Target, a cofilin/tropomyosin family protein from Taphrinomycotina: MASESRLFSLSHDTEQLIRKFRLGGAKLGNAYISFSINKQTHAIAASAGIEQIESVDDLVDDLPDNTPRYVLLTYALQYKNDSGRKADKLALIYWIPRTASTEMATLYASAKVWFQEKCDVAKVLEIREADDLTEEFLEERLR

Starting design, a 78-residue minibinder: NELDRKRSKAEKKELRKELTILIKNYINVKETGKRFAEEDKKSGKKSKKQLKKDAAFVLMFLEKIKGNILDVIQMIKN

Predicted starting complex, target first:
Amino acid sequence: MASESRLFSLSHDTEQLIRKFRLGGAKLGNAYISFSINKQTHAIAASAGIEQIESVDDLVDDLPDNTPRYVLLTYALQYKNDSGRKADKLALIYWIPRTASTEMATLYASAKVWFQEKCDVAKVLEIREADDLTEEFLEERLR
Amino acid sequence: NELDRKRSKAEKKELRKELTILIKNYINVKETGKRFAEEDKKSGKKSKKQLKKDAAFVLMFLEKIKGNILDVIQMIKN
């Protein structure tokens, strides 16, 4: 059925979406999925499907100003790497804006490790300000 | 009840994985809550009453995670 912790849940459809995203690799190019936590049910769900982006600014424009998000991101590095695949750089963006309420910030902090495990992603990048999420930042952190 | 039910080696292996995640979550919430509370105190944007209410909310989540940790520990022992 769906994945559940003692506090949070993922529907089967959401788990399938994550698996599809992880397996898409270079075919996806630069892409992301944005997730939110339902405050009442604690279910973690995607707001849409897989979103293609031309630049990091497209992702930044989609981040809400005062509410957290998890963003699963596939990013193709500008430099060559040993894998030879640009879409192999998978990361979880942990968007926690400084203006978020304590309730929402706590909710996302309490699910973070569990959700990271469900996404099977090694890199989690905390972002507190939209201006910090840049191509230069990603190029440095995802190498 | 579920806390006292005898469990297989395979079930206990999964519970140990869950326990590791719960402990990491507990630490993360505690450290995040402390860091953000300091930011709020320095900013001056929240009243003393609101800071106190926010701290109580974080403690409520910590107590929930702690309860889950203790439950899982008991399940592993059985």

The site centered on the target's helical stretch from T102 to E117, flanked by I96, R98, E126 and R128 in one area and R6 and L7 in another. Binder helix 1 ran from target E117 past V113 and A109 to R98 and R128, while helix 2 covered target T102, T106 and L107 and reached R6. All structures and changes in binding described here were computed, and none was measured experimentally. Every swap was made in the binder, and each step was built on and compared with the best design so far.

Step 1 was E18W/N25I/F57H. On helix 1, E18 had formed a salt bridge with target R6 and N25 a hydrogen bond to the backbone of target V113; on helix 2, F57 had rested on target E103 and T106. The calculation strongly disfavored the combination. The binder could no longer be placed reliably, perhaps because polar anchors had given way to hydrophobic side chains.

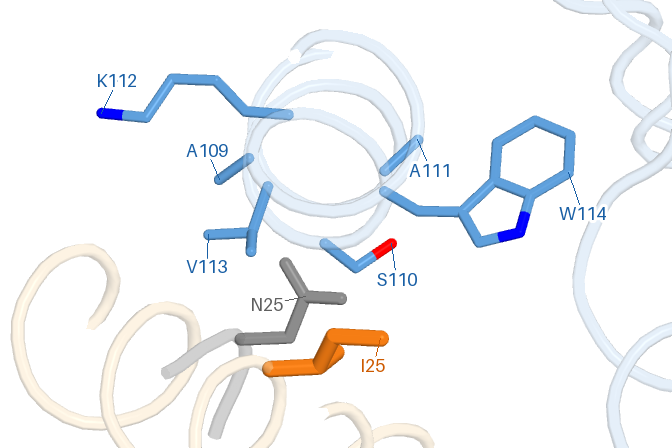
N25I beside target A109 to W114, with the old side chain gray, the new one orange and target residues blue. Only one of the repeated predictions is pictured each time, with dashes for its possible hydrogen bonds; the text goes by what most predictions agree on, which may be fewer bonds.

Step 2, N28K/V29Q/F61S, changed the middle of both helices. N28 had hydrogen-bonded to the backbone of target A109, V29 had touched target A109 and S110, and F61 had covered target T106, L107 and S110. This was computed to be highly unfavorable, and no dependable binding mode emerged. Longer polar side chains probably fitted poorly against such small target residues, while serine removed hydrophobic bulk.

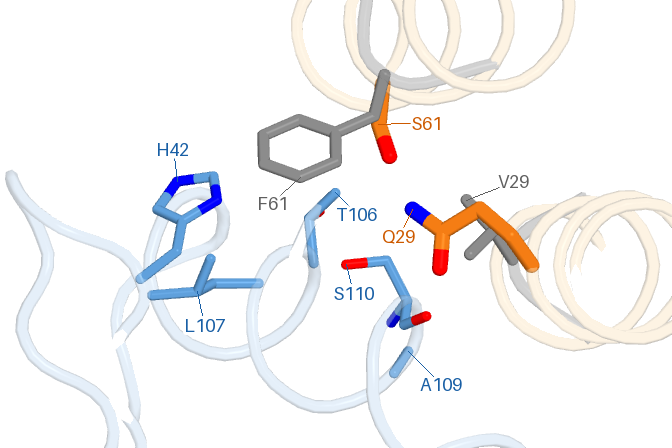
V29Q and F61S with target H42, T106, L107, A109 and S110.

In step 3, L15D/V29Q/K64F, L15 on helix 1 had grazed target R6, V29 had sat against target A109 and S110, and K64 on helix 2 had met target L7. The modelled interface deteriorated. F64 still reached L7, but D15 had no lasting contact, Q29 only brushed the target helix, and binder V72 and M75 left target R6. Glutamine may have been a poor substitute for compact valine.

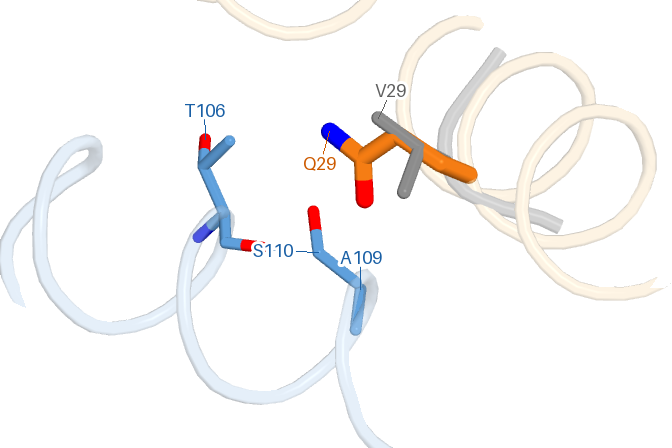
V29Q opposite target T106, A109 and S110.

Step 4 made I21R/K46Y/M75Q. I21 on helix 1 had nestled against target V113, W114 and E117, loop residue K46 had hydrogen-bonded to target T102, and M75 on helix 2 had touched target R6. The result was computed to be about neutral, so the starting design stayed. R21 formed salt bridges with target E4 and E117 but left W114, while Y46 and Q75 made little or no contact. Binder N25 and N28 lost their hydrogen bonds to the target backbone, possibly offsetting the new charge pairs.

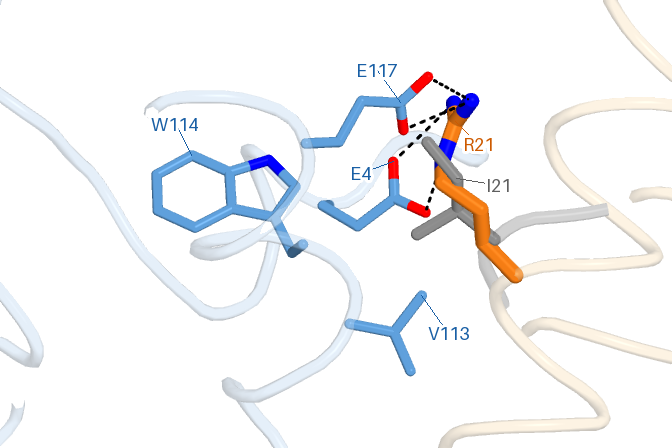
I21R among target E4, V113, W114 and E117.

Step 5 was K24L/R35E, both on helix 1. K24 had leaned on target V113, and R35 had paired with target E126 while lying near the like charge of target R128. The swaps were predicted to stabilize the complex and were carried forward. L24 kept the V113 contact, E35 paired with R128 but now lay near E126, and binder K17 gained a salt bridge to target E117. Since position 35 traded one repulsion for another, leucine against valine was a plausible source of the gain, though it was not tested alone.

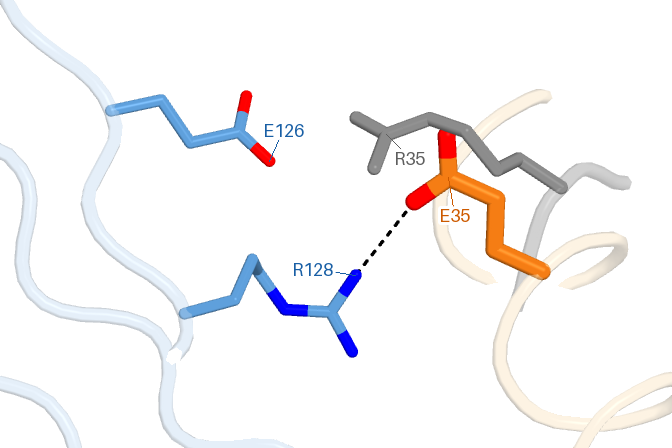
R35E with target E126 and R128.

Step 6 tried L15M/F61Y on this new background, where L15 had skimmed target R6 and F61 had contacted target H42, T106, L107 and S110. The modelled interface deteriorated sharply, leaving no trustworthy pose. The added hydroxyl of tyrosine may have lacked room or a hydrogen-bond partner.

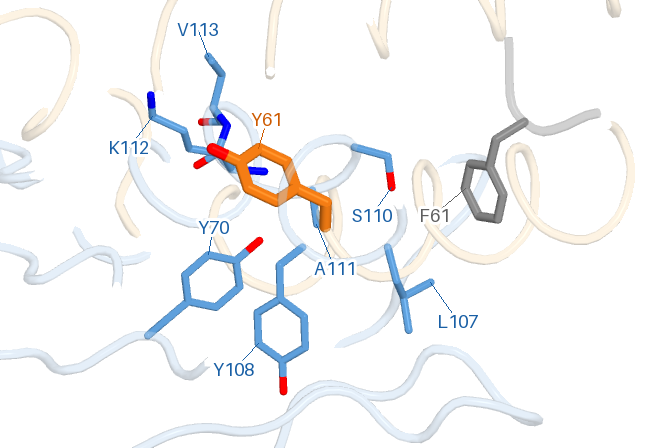
F61Y overlaid on the earlier design's pose, near target Y70, L107, Y108 and S110.

Step 7, L24I/N25F, altered neighbors on helix 1. L24 had touched target V113, and N25 had by now hydrogen-bonded to the backbone of target S110, K112 and V113. The pair was heavily disfavored by the calculation, and the binder's placement became uncertain. A phenyl ring cannot replace an amide's hydrogen bonds, and β-branched isoleucine suits a helix less well than leucine, so either could have contributed.

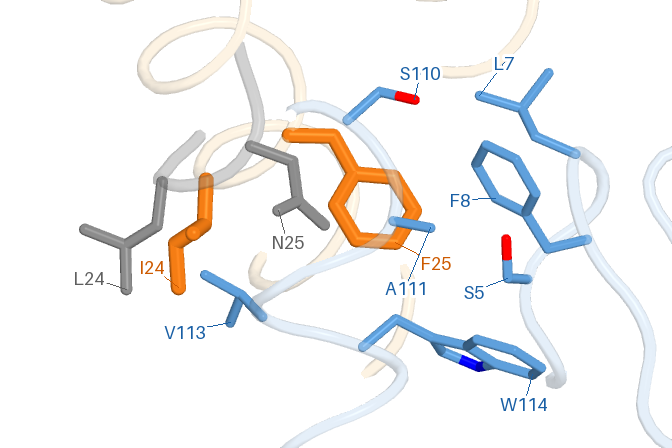
N25F and L24I with target L7, F8, S110, V113 and W114.

In step 8, K17L/L24F/K46R, K17 on helix 1 had paired with target E117, L24 had met target V113, and K46 had hydrogen-bonded to target T102. These swaps were predicted to destabilize the complex greatly. F24 stayed on V113, but L17 hardly reached E117 and R46 only grazed target T99 to S101. Binder N25 also lost its bond to the backbone of target K112, so the cost may have been spread over several polar contacts.

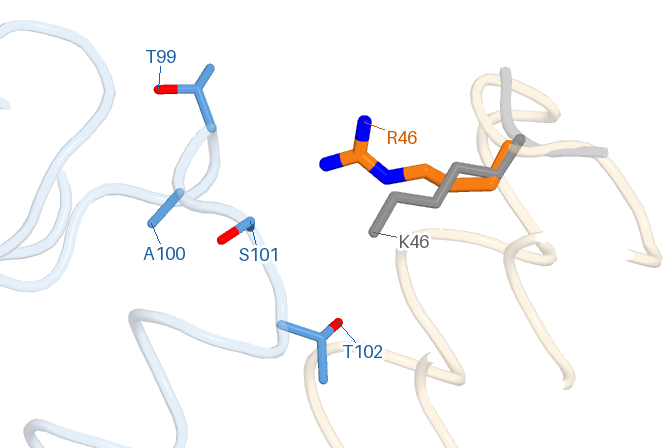
K46R beside target T99, A100, S101 and T102.

Step 9 combined K17R/D54L. K17 had bridged to target E117, and D54 on helix 2 had hydrogen-bonded to target T102. The change was computed to be very unfavorable, with no reliable arrangement of the chains. Arginine preserves the positive charge, whereas leucine's side chain cannot hydrogen-bond, making D54L the likelier cause.

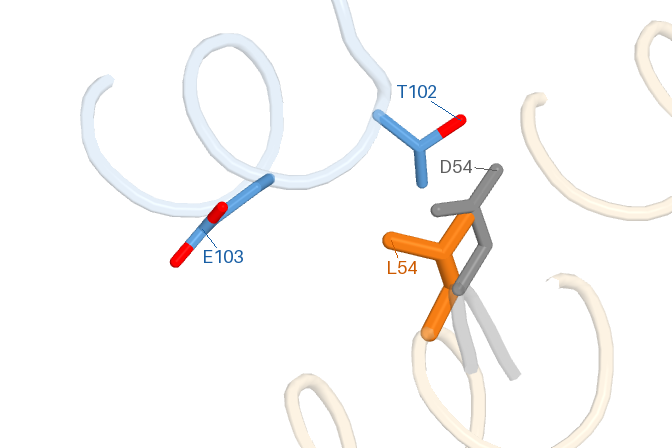
D54L next to target T102 and E103.

Step 10 was N25L/N68E. N25 had bonded to the backbone of target S110, K112 and V113, and N68 on helix 2 had rested on target R6. The calculation disfavored this by a wide margin and could not settle the binder's position. Leucine is close to asparagine in size, which suggested that the amide itself mattered, although N68E may have shared the blame.

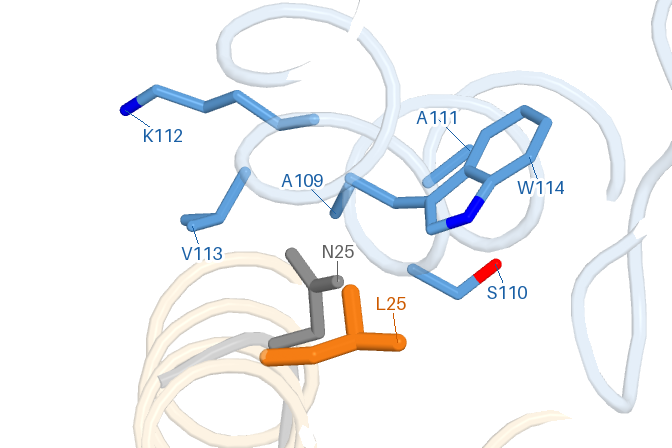
N25L overlaid on the earlier design's pose, beside target A109 to W114.

Step 11, N28D/E35T/E39K, rearranged charges on helix 1. N28 had touched target A109, E35 had paired with target R128, and E39 had bridged target R98 and R128. A large destabilization was predicted, and the pose was too uncertain to read contacts from. Removing both glutamates and pointing a lysine at the target's arginines probably turned attraction into repulsion.

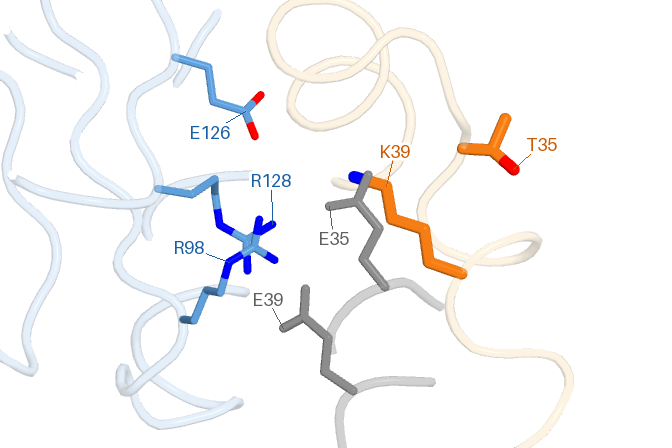
E39K and E35T overlaid on the earlier design's pose, with target R98, E126 and R128.

Step 12 made D54N/V58I on helix 2, where D54 had hydrogen-bonded to target T102 and V58 had lightly touched target T102 and T106. It was computed to be unfavorable. N54 kept the hydrogen bond and I58 settled against T102, but binder K46 lost its bond to that threonine and binder E39 its salt bridge to target R128. The aspartate's charge may have helped hold K46 in place.

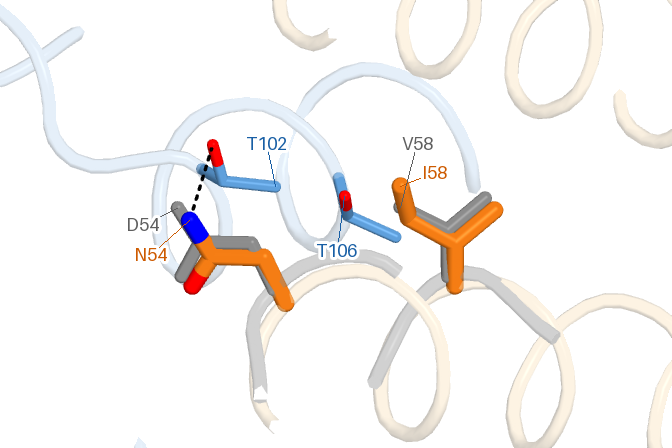
D54N and V58I with target T102 and T106.

In step 13, L24M/E39D, L24 had lain on target V113 and E39 had paired with target R98 and R128. The modelled interface was essentially unchanged in quality, and the swaps were not kept. M24 maintained the hydrophobic contact, while the shorter D39 reached only R98, suggesting that the bridge to R128 was dispensable here.

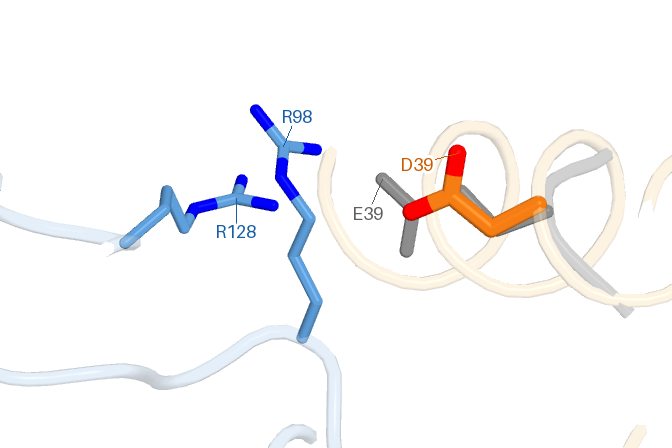
E39D facing target R98 and R128.

Step 14 was N28S/D54N/K64H. N28 had contacted target A109, D54 target T102, and K64 target L7. The calculation disfavored the set. Each new residue kept its partner, with S28 hydrogen-bonding to the A109 backbone, but binder N25 lost its bond to target K112. Binder K46 again let go of target T102, as in the earlier D54N variant, which supported a role for the charge at position 54.

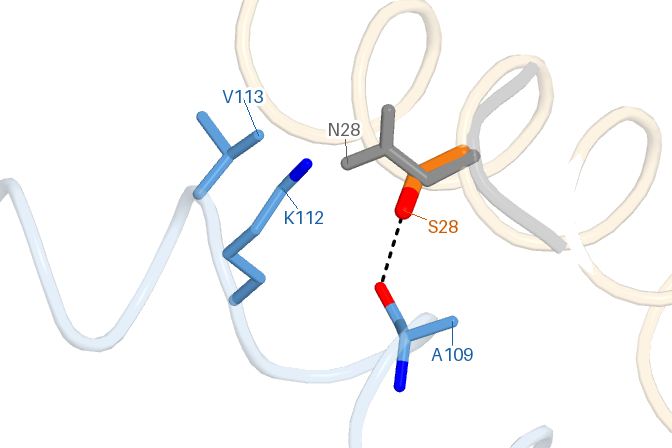
N28S near target A109, K112 and V113.

Step 15 introduced E35R/L59Q/F61M. E35 had paired with target R128 close to target E126, L59 on helix 2 had made no persistent target contact, and F61 had covered target H42, T106, L107 and S110. The modelled interface improved, and this became the best design so far. The restored R35 paired with E126 and lay against R128, Q59 stayed off the target, and M61 rested on T106 alone. These contacts did not clearly explain the gain, though flexible methionine may have fitted more easily than a ring.

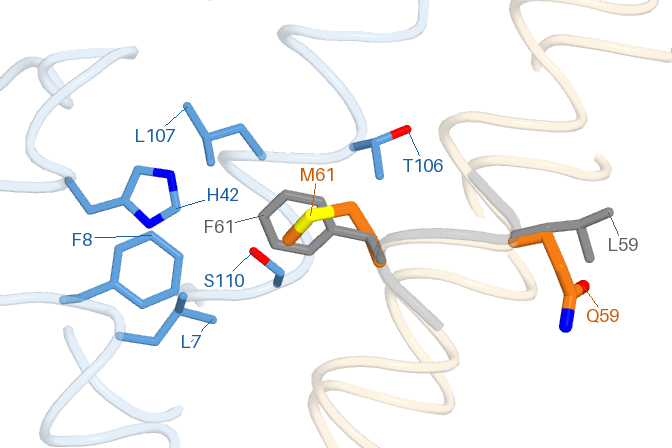
F61M and L59Q with target H42, T106, L107 and S110.

Step 16 tried E39L/F57L. E39 had formed salt bridges with target R98 and R128, and F57 had lain across target E103 and T106. The calculation showed no real preference, and the swaps were set aside. L57 retained only E103, while L39 and binder F36 pressed against target R98, so nonpolar contact may have made up for the lost charge pairing.

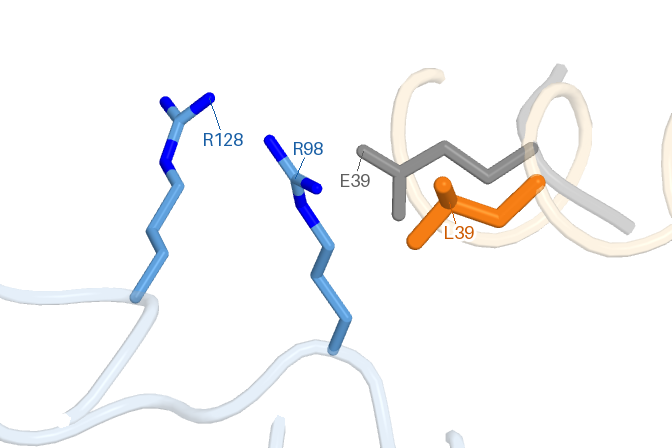
E39L with target R98 and R128.

The best design overall came from step 15: NELDRKRSKAEKKELRKELTILILNYINVKETGKRFAEEDKKSGKKSKKQLKKDAAFVQMMLEKIKGNILDVIQMIKN

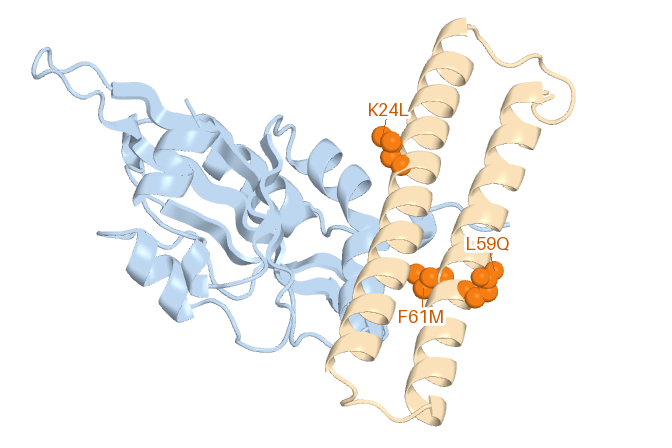
The whole final complex, with the target pale blue, the binder pale orange and side chains that differ from the start as orange spheres.

This design was strongly favored over the start by the calculation. Because position 35 returned to arginine, the net gain belonged to K24L/L59Q/F61M, whose separate contributions were never isolated.

On binder helix 1, the predictions favored asparagine at 25 to hydrogen-bond to the backbone of target S110, K112 and V113, with aliphatic side chains at 21 and 24 over target V113. Compact binder residues N28, V29 and T32 surrounded target A109, and binder F36 covered target I96, A100 and A105. At the edges, binder K17 paired with target E117, binder R35 with target E126, and binder E39 with target R98 and R128, although aspartate and leucine were tolerated at 39. On the loop and helix 2, the favored arrangement was K46 and D54 at target T102, with hydrophobic residues at 57 and 61 along target E103 and T106.

The predictions argued against hydrophobic replacements for binder N25, glutamine at 29, lysine at 39, loss of the aspartate at 54, and serine or tyrosine at 61. Each of these came with other swaps, so the firmest cautions were those that recurred, at positions 25, 29, 54 and 61.